Biochemist: The target is an SCP2 domain-containing protein from Pseudomonadota: MIEKLPELVNNNEALIRRGRWLNDVFLVEVGEIQYLVHVAAGRVECVETGPFVMPSWTFAIRGSEATWTRFWQSVPAPGDNDLFALRKTGEMTIEGNLKPFMANLIYVKEVLAMPRLLDDKT

The starting binder is a nanobody, with each chain numbered sequentially: EVQLLESGGGEVQPGGSLRLSCAASGFTFDDYYLSWYRQAPGKQREWVSTIFAKGFTLYAESVKGRFTISRDNAKNTLYLQMSSLRAEDTAVYYCARITFLWDLDDFYFDKVWGQGTLVTVKP

Computed backbone of the complex, before any changes:
């Protein structure tokens, strides 16, 4: 899922432009697996897969494998579609320097939703 | 009305080849991402391949190197060239028009499905 982000994002010119001000590394944790997503001017330059020793990231979004599976459904149930709803119920955490996250919120939400293309549920 | 009509399915021996077609109407074909999905008996529908509006292609690992997605915008037709077919490729194959939708609260992919075409790879 997260490993395909460079291909999913970098071939969507409108998405790249929406993220043109983001130049950061953020962490995504899916259960026990961590990913570092490297963004340069809205392009996902690479995704590194853990384990990591003392990784450097600006902000992190963490959830269980089951939580991310619901979030990545093609049409998620209400509440499962929204990072902040999942944070409110304690199923996800959002932490770190949240200024670049909030300043690029639409971009980050769209990037993290791109794997829904690969889900086949009606 | 958006319509997608798959064809080209059939029976084939292992190692064989088939070419699936998806004839599209009722929308501006060139502007959309188009995908193939498949559903084996008793299984969930799974993603197979996507072709982007600008021609970039993406494949599931299980079919990479064996399947080729393409589009002919002049004919409003999506194709899937399948080769080196295996028994596990037996499924109903669906084409889909993919629309990226944005509402106030979220981003998601709206998928409009064809009726499907059956591919059977005999043991």
């Amino acid at each position: 899922m997260i490993e395909k982000l460079p291909e999913l994002v970098n071939n969507n010119e409108a998405l790249i432009r929406r993220g043109r001000w983001l130049n950061d590394v953020f962490l995504v944790e899916v259960g026990e697996i961590q990913y570092l997503v490297h963004v340069a001017a809205g392009r996902v330059e690479c995704v590194e897969t853990g384990p990591f020793v003392m990784p450097s990231w600006t902000f992190a979004i963490r959830g269980s494998e089951a939580t991310w599976t619901r979030f990545w459904q093609s049409v998620p149930a209400p509440g499962d579609n929204d990072l902040f709803a999942l944070r409110k119920t304690g199923e996800m955490t959002i932490e770190g320097n949240l200024k670049p996250f909030m300043a690029n919120l639409i971009y980050v939400k769209e990037v993290l939703a791109m794997p829904r293309l690969l889900d086949d549920k009606t | 009305e958006v319509q997608l009509l798959e064809s080209g399915g059939g029976e084939v021996q292992p190692g064989g080849s088939l070419r699936l077609s998806c004839a599209a109407s009722g929308f501006t074909f060139d502007d959309y991402y188009l995908s193939w999905y498949r559903q084996a008996p008793g299984k969930q529908r799974e993603w197979v391949s996507t072709i982007f509006a600008k021609g970039f292609t993406l494949y599931a690992e299980s079919v990479k190197g064996r399947f080729t997605i393409s589009r002919d915008n002049a004919k409003n037709t999506l194709y899937l060239q399948m080769s080196s077919l295996r028994a596990e490729d037996t499924a109903v194959y669906y084409c889909a028009r993919i629309t990226f939708l944005w509402d106030l609260d979220d981003f998601y992919f709206d998928k409009v499905w064809g009726q499907g075409t059956l591919v059977t790879v005999k043991p």

Structural biologist: All structures and binding effects here are computed predictions, not laboratory measurements.

Biochemist: Does F56G bind better or worse than the starting design?

Structural biologist: Far better, by prediction. In CDR2, F56 lies against the target's E7 and N11, whereas glycine only grazes N11. Meanwhile, binder L58 gains contact with target K4, and binder F100 with target M114. Removing the ring may let the surfaces settle together. This candidate becomes the template, the design that subsequent replacements build on.

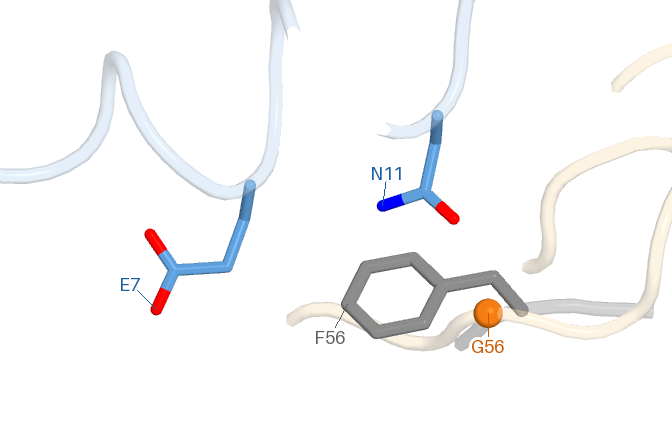
F56G beside target E7 and N11, with the old side chain gray, the new one orange and target residues blue. The close-ups each come from a single predicted structure, whose polar contacts are dashed; the text follows the consensus of the predictions, so the two can differ.

Biochemist: Is Y59D+I98W+F109V stronger, weaker or unchanged?

Structural biologist: Much weaker in the prediction, with no reliable pose. In the template's CDR3, I98 touches target L117, and F109 covers target M114, R116 and L117. Enlarging one and shrinking the other may spoil that largely hydrophobic fit, though Y59D in CDR2 changes alongside them.

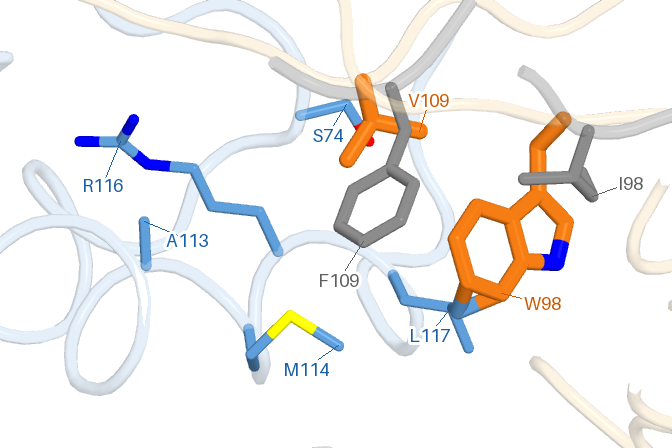
F109V and I98W near target M114, R116 and L117.

Biochemist: Does K111Y favour or disfavour complex formation?

Structural biologist: The model disfavours it. K111, in CDR3, hydrogen-bonds to target S74 and the backbone of target D119. Tyrosine loses both bonds and merely brushes target R116. A rigid ring probably cannot reach the partners that a flexible lysine can.

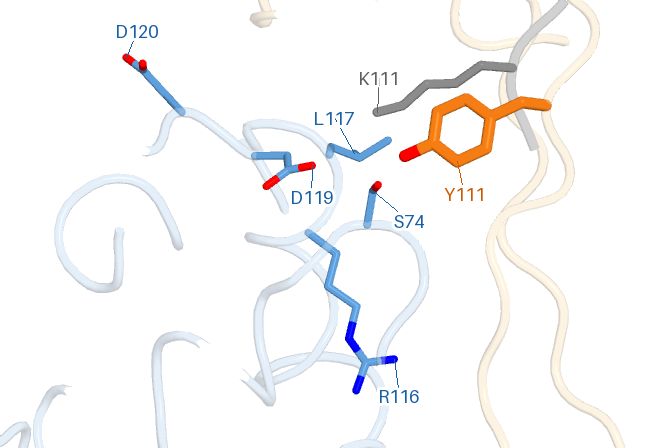
K111Y near target S74, R116 and D119.

Biochemist: How does Y59D alone rank against the template?

Structural biologist: Their predicted binding is equivalent, so Y59 stays. Faint contact with target K4 becomes a backbone hydrogen bond, without apparent benefit. This points to the CDR3 replacements as the likelier trouble in the earlier triple.

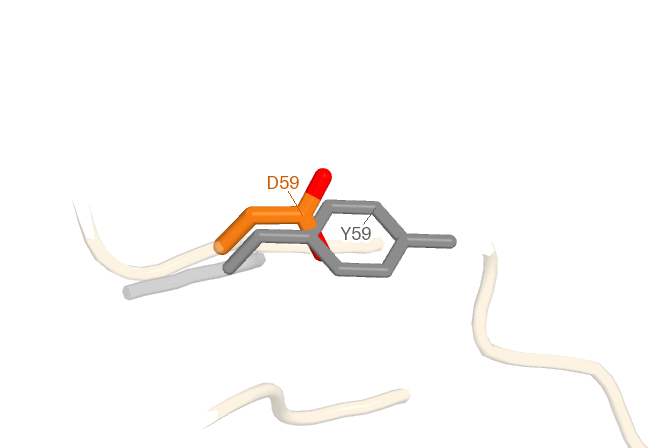
Y59D, with no target residue close enough to draw.

Biochemist: Would W102Y+F107L bind better or worse?

Structural biologist: Better, the model says. Both sit in CDR3. W102 has no stable contact, while tyrosine just reaches target E110. Leucine at 107 preserves the packing against target E110 and the backbone hydrogen bond to target R116. Binder Y33, W47 and Y108 gain contacts with target L117, K4 and P76, respectively. Smaller side chains may seat the loop better, and both replacements enter the template.

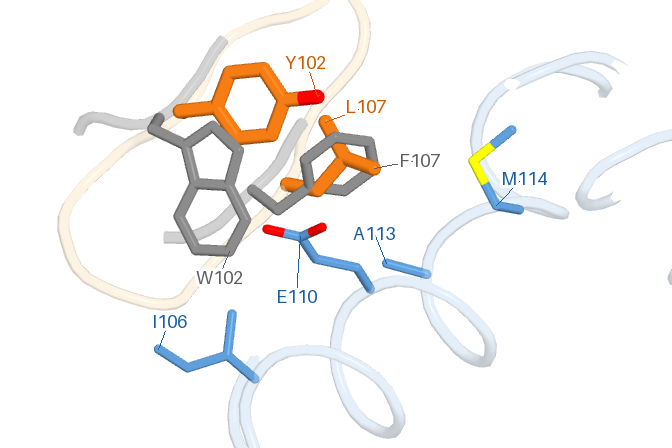
F107L and W102Y near target I106, E110, A113 and M114.

Biochemist: Where does F52M+D106G fall: stronger, weaker or no change?

Structural biologist: Weaker, as modelled. In CDR2, F52 spans target L8 and N11, but methionine keeps only N11. In CDR3, glycine gives up D106's hydrogen bond to target N81. Either loss could matter, and a salt bridge gained between binder K54 and target E13 apparently cannot compensate.

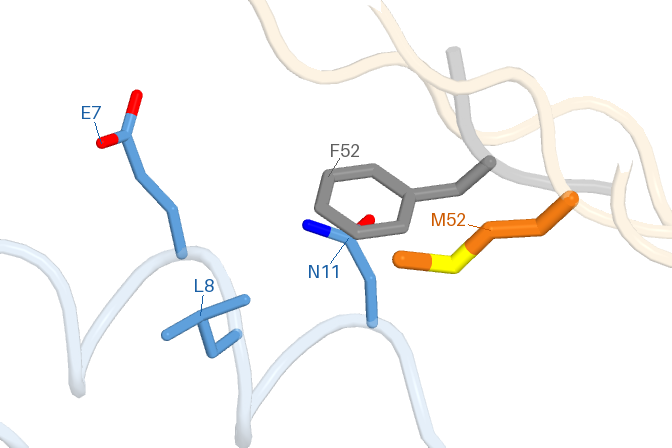
F52M beside target E7, L8 and N11.

Biochemist: Is the complex favoured or disfavoured by K54N+F100A+Y108R?

Structural biologist: Favoured, in the prediction. In CDR2, K54 has no steady partner, whereas asparagine rests against target N11 and hydrogen-bonds to it. In CDR3, alanine loses F100's contact with target M114, and arginine at 108 keeps target V75 and P76 but releases N81. Binder D106 gains a salt bridge to target R116. All three carry forward, with no way to credit just one.

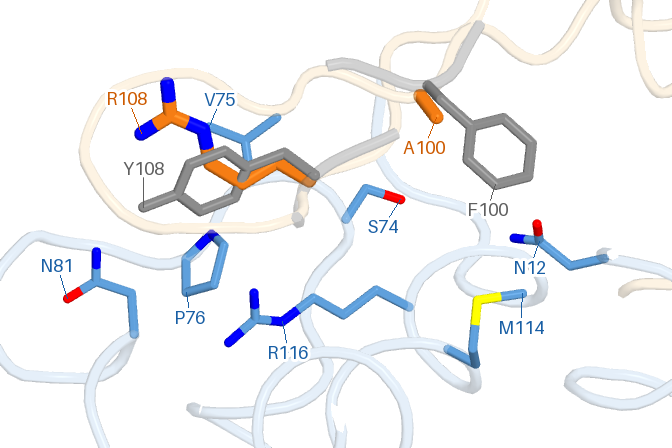
Y108R and F100A near target V75, P76, N81 and M114.

Biochemist: Which binds more strongly, N54Q+K111Q or the template?

Structural biologist: The template, by a wide predicted margin. The candidate has no dependable pose. In the template, N54 bonds to target N11, and K111 to target S74 and the backbone of R116, L117 and D119. Losing lysine's charged tip is a plausible cause, given K111Y, but it is not isolated here.

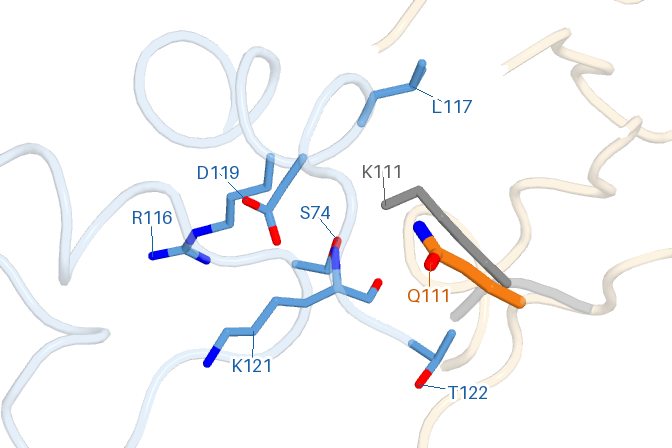
K111Q laid onto the template's pose, near target S74, R116, L117 and D119.

Biochemist: Suppose I order Y33W. Should binding improve or drop?

Structural biologist: It is expected to improve. This CDR1 position trades target L117 for N12 and M114. Binder F52 picks up target L117, binder Y102 hydrogen-bonds to target N12, and binder L107 reaches target M114. The larger ring seems to fill the space better, although binder K111 loses its bond to target S74. W33 joins the template.

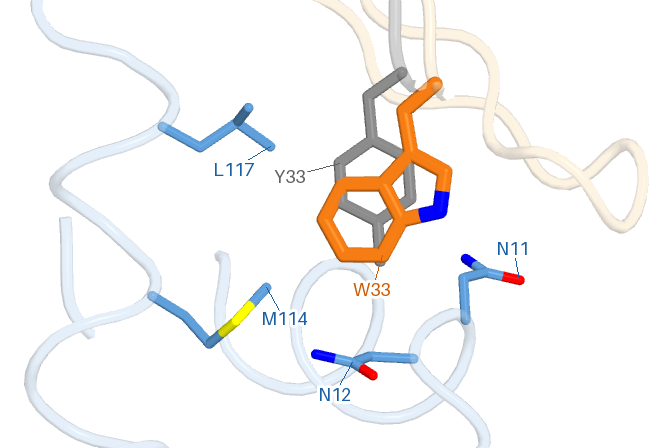
Y33W among target N11, N12, M114 and L117.

Biochemist: Stronger, weaker or unchanged for W33L+G56K+Y102R?

Structural biologist: Predicted weaker. Leucine touches target L117 instead of N12 and M114, while lysine leans on target N11. Arginine forms a salt bridge with target E110, but loses the bond to N12 and approaches the target's positive R18. Repulsion and lost packing, including binder F52's against target L8 and L117, may outweigh the bridge.

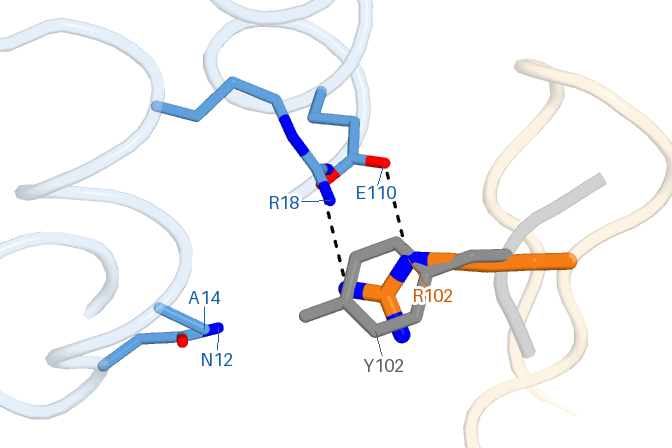
Y102R near target N12, R18 and E110.

Biochemist: Does F52Y+T57N+F109Q favour or disfavour the complex?

Structural biologist: It is strongly disfavoured in the model, which cannot place the binder confidently. T57 in CDR2 only skims target E7, but binder F52 and F109 both press against target L117. Adding polar groups around that leucine is probably costly, though the individual effects are unresolved.

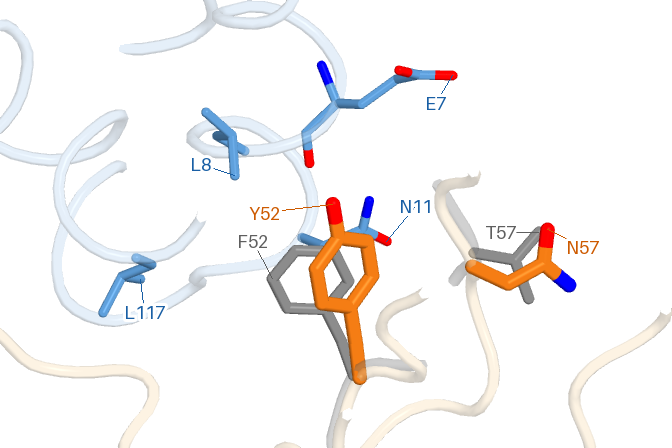
F52Y and T57N near target E7, L8, N11 and L117.

Biochemist: Rank F52L against the template.

Structural biologist: The template is predicted to bind more strongly. Phenylalanine bridges target L8, N11 and L117, whereas leucine meets only N12. Binder W47 picks up target L8 and L117, seemingly without making up the loss. Hydrophobicity alone appears insufficient here, and the ring's size and shape probably matter.

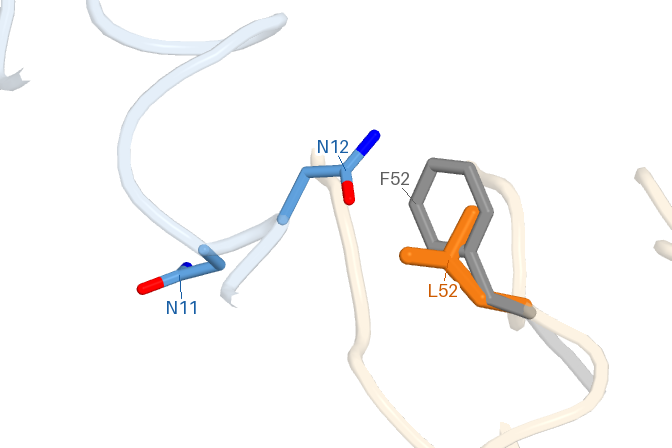
F52L near target N11 and N12, with the old binder laid onto the new pose.

Biochemist: Would W33Y+N54S+L101D bind better or worse?

Structural biologist: Worse, by prediction. Tyrosine returns to target L117, leaving N12 and M114. Serine keeps the hydrogen bond to target N11 but not the packing, and CDR3 position 101 has no steady contact either way. Undoing Y33W is a likely contributor.

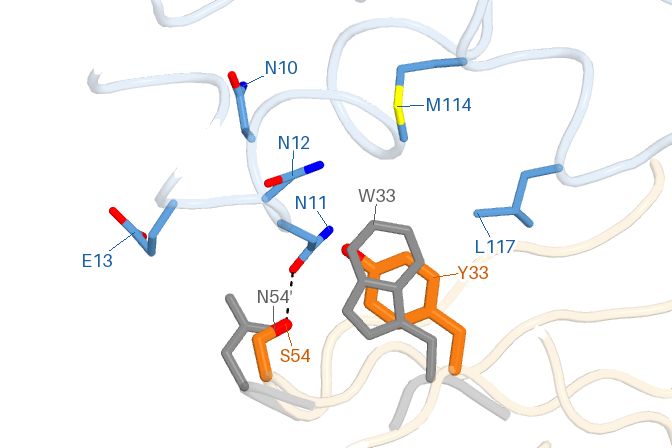
W33Y and N54S near target N11, N12, M114 and L117.

Biochemist: Is Y59Q stronger, weaker or no different?

Structural biologist: No different, as computed, so the template stands. Both residues make a backbone hydrogen bond to target K4, which presumably depends little on the side chain.

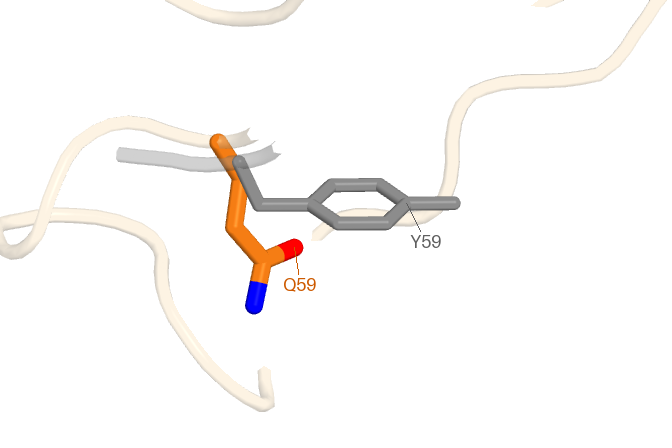
Y59Q, with no target residue near enough to show.

Biochemist: Is complex formation favoured or disfavoured by W33Y+F52L+N54D?

Structural biologist: Heavily disfavoured in the prediction, with no trustworthy pose to inspect. The candidate replaces two rings that single replacements support, covering target L8, N11, N12, M114 and L117. It also puts a charge where binder N54 meets target N11. Those costs may compound.

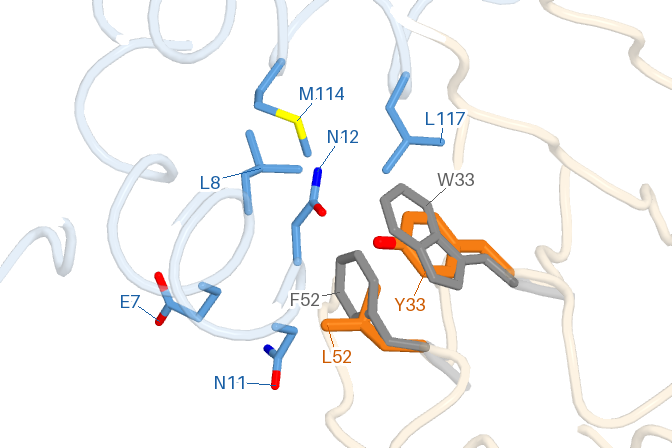
W33Y and F52L laid onto the template's pose, near target L8, N11, N12, M114 and L117.

Biochemist: Which ranks higher, N54I or the template?

Structural biologist: Neither; their modelled binding is about equal, and N54 stays. Isoleucine still lies against target N11 without the hydrogen bond, suggesting that bond is dispensable.

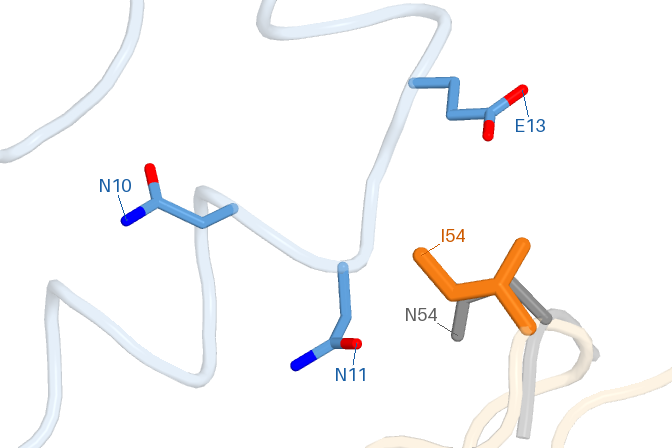
N54I beside target N10, N11 and E13.

Biochemist: Which design is best overall?

Structural biologist: The one carrying Y33W+K54N+F56G+F100A+W102Y+F107L+Y108R. It has a confidently modelled interface and is predicted to bind far better than the start: EVQLLESGGGEVQPGGSLRLSCAASGFTFDDYWLSWYRQAPGKQREWVSTIFANGGTLYAESVKGRFTISRDNAKNTLYLQMSSLRAEDTAVYYCARITALYDLDDLRFDKVWGQGTLVTVKP

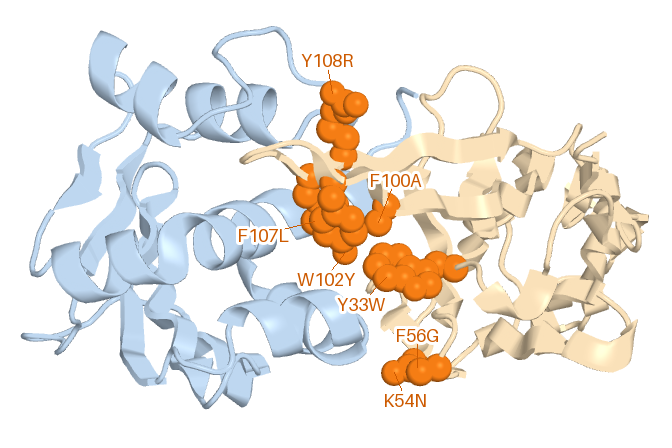
The final complex, with the target pale blue, the binder pale orange and side chains that differ from the start as orange spheres.

Biochemist: What does this target want from a binder?

Structural biologist: The predictions favour hydrophobic cover over its helical residues L8, M114 and L117. On the binder, that means tryptophan at 33 and phenylalanine at 52, probably supported by I98, L107 and F109. They also favour glycine at 56, and lysine at 111 to bond with the target's backbone. Binder D105 and D106 add salt bridges to target K109 and R116, though their separate value is untested.

Binder position 59 is tolerant, and 54 accepts asparagine or isoleucine. The predictions argue against shrinking the rings at 33 or 52, restoring bulk at 56, or replacing K111. On evidence from combined replacements only, they also discourage small or polar side chains at 109 and a positive charge near target R18.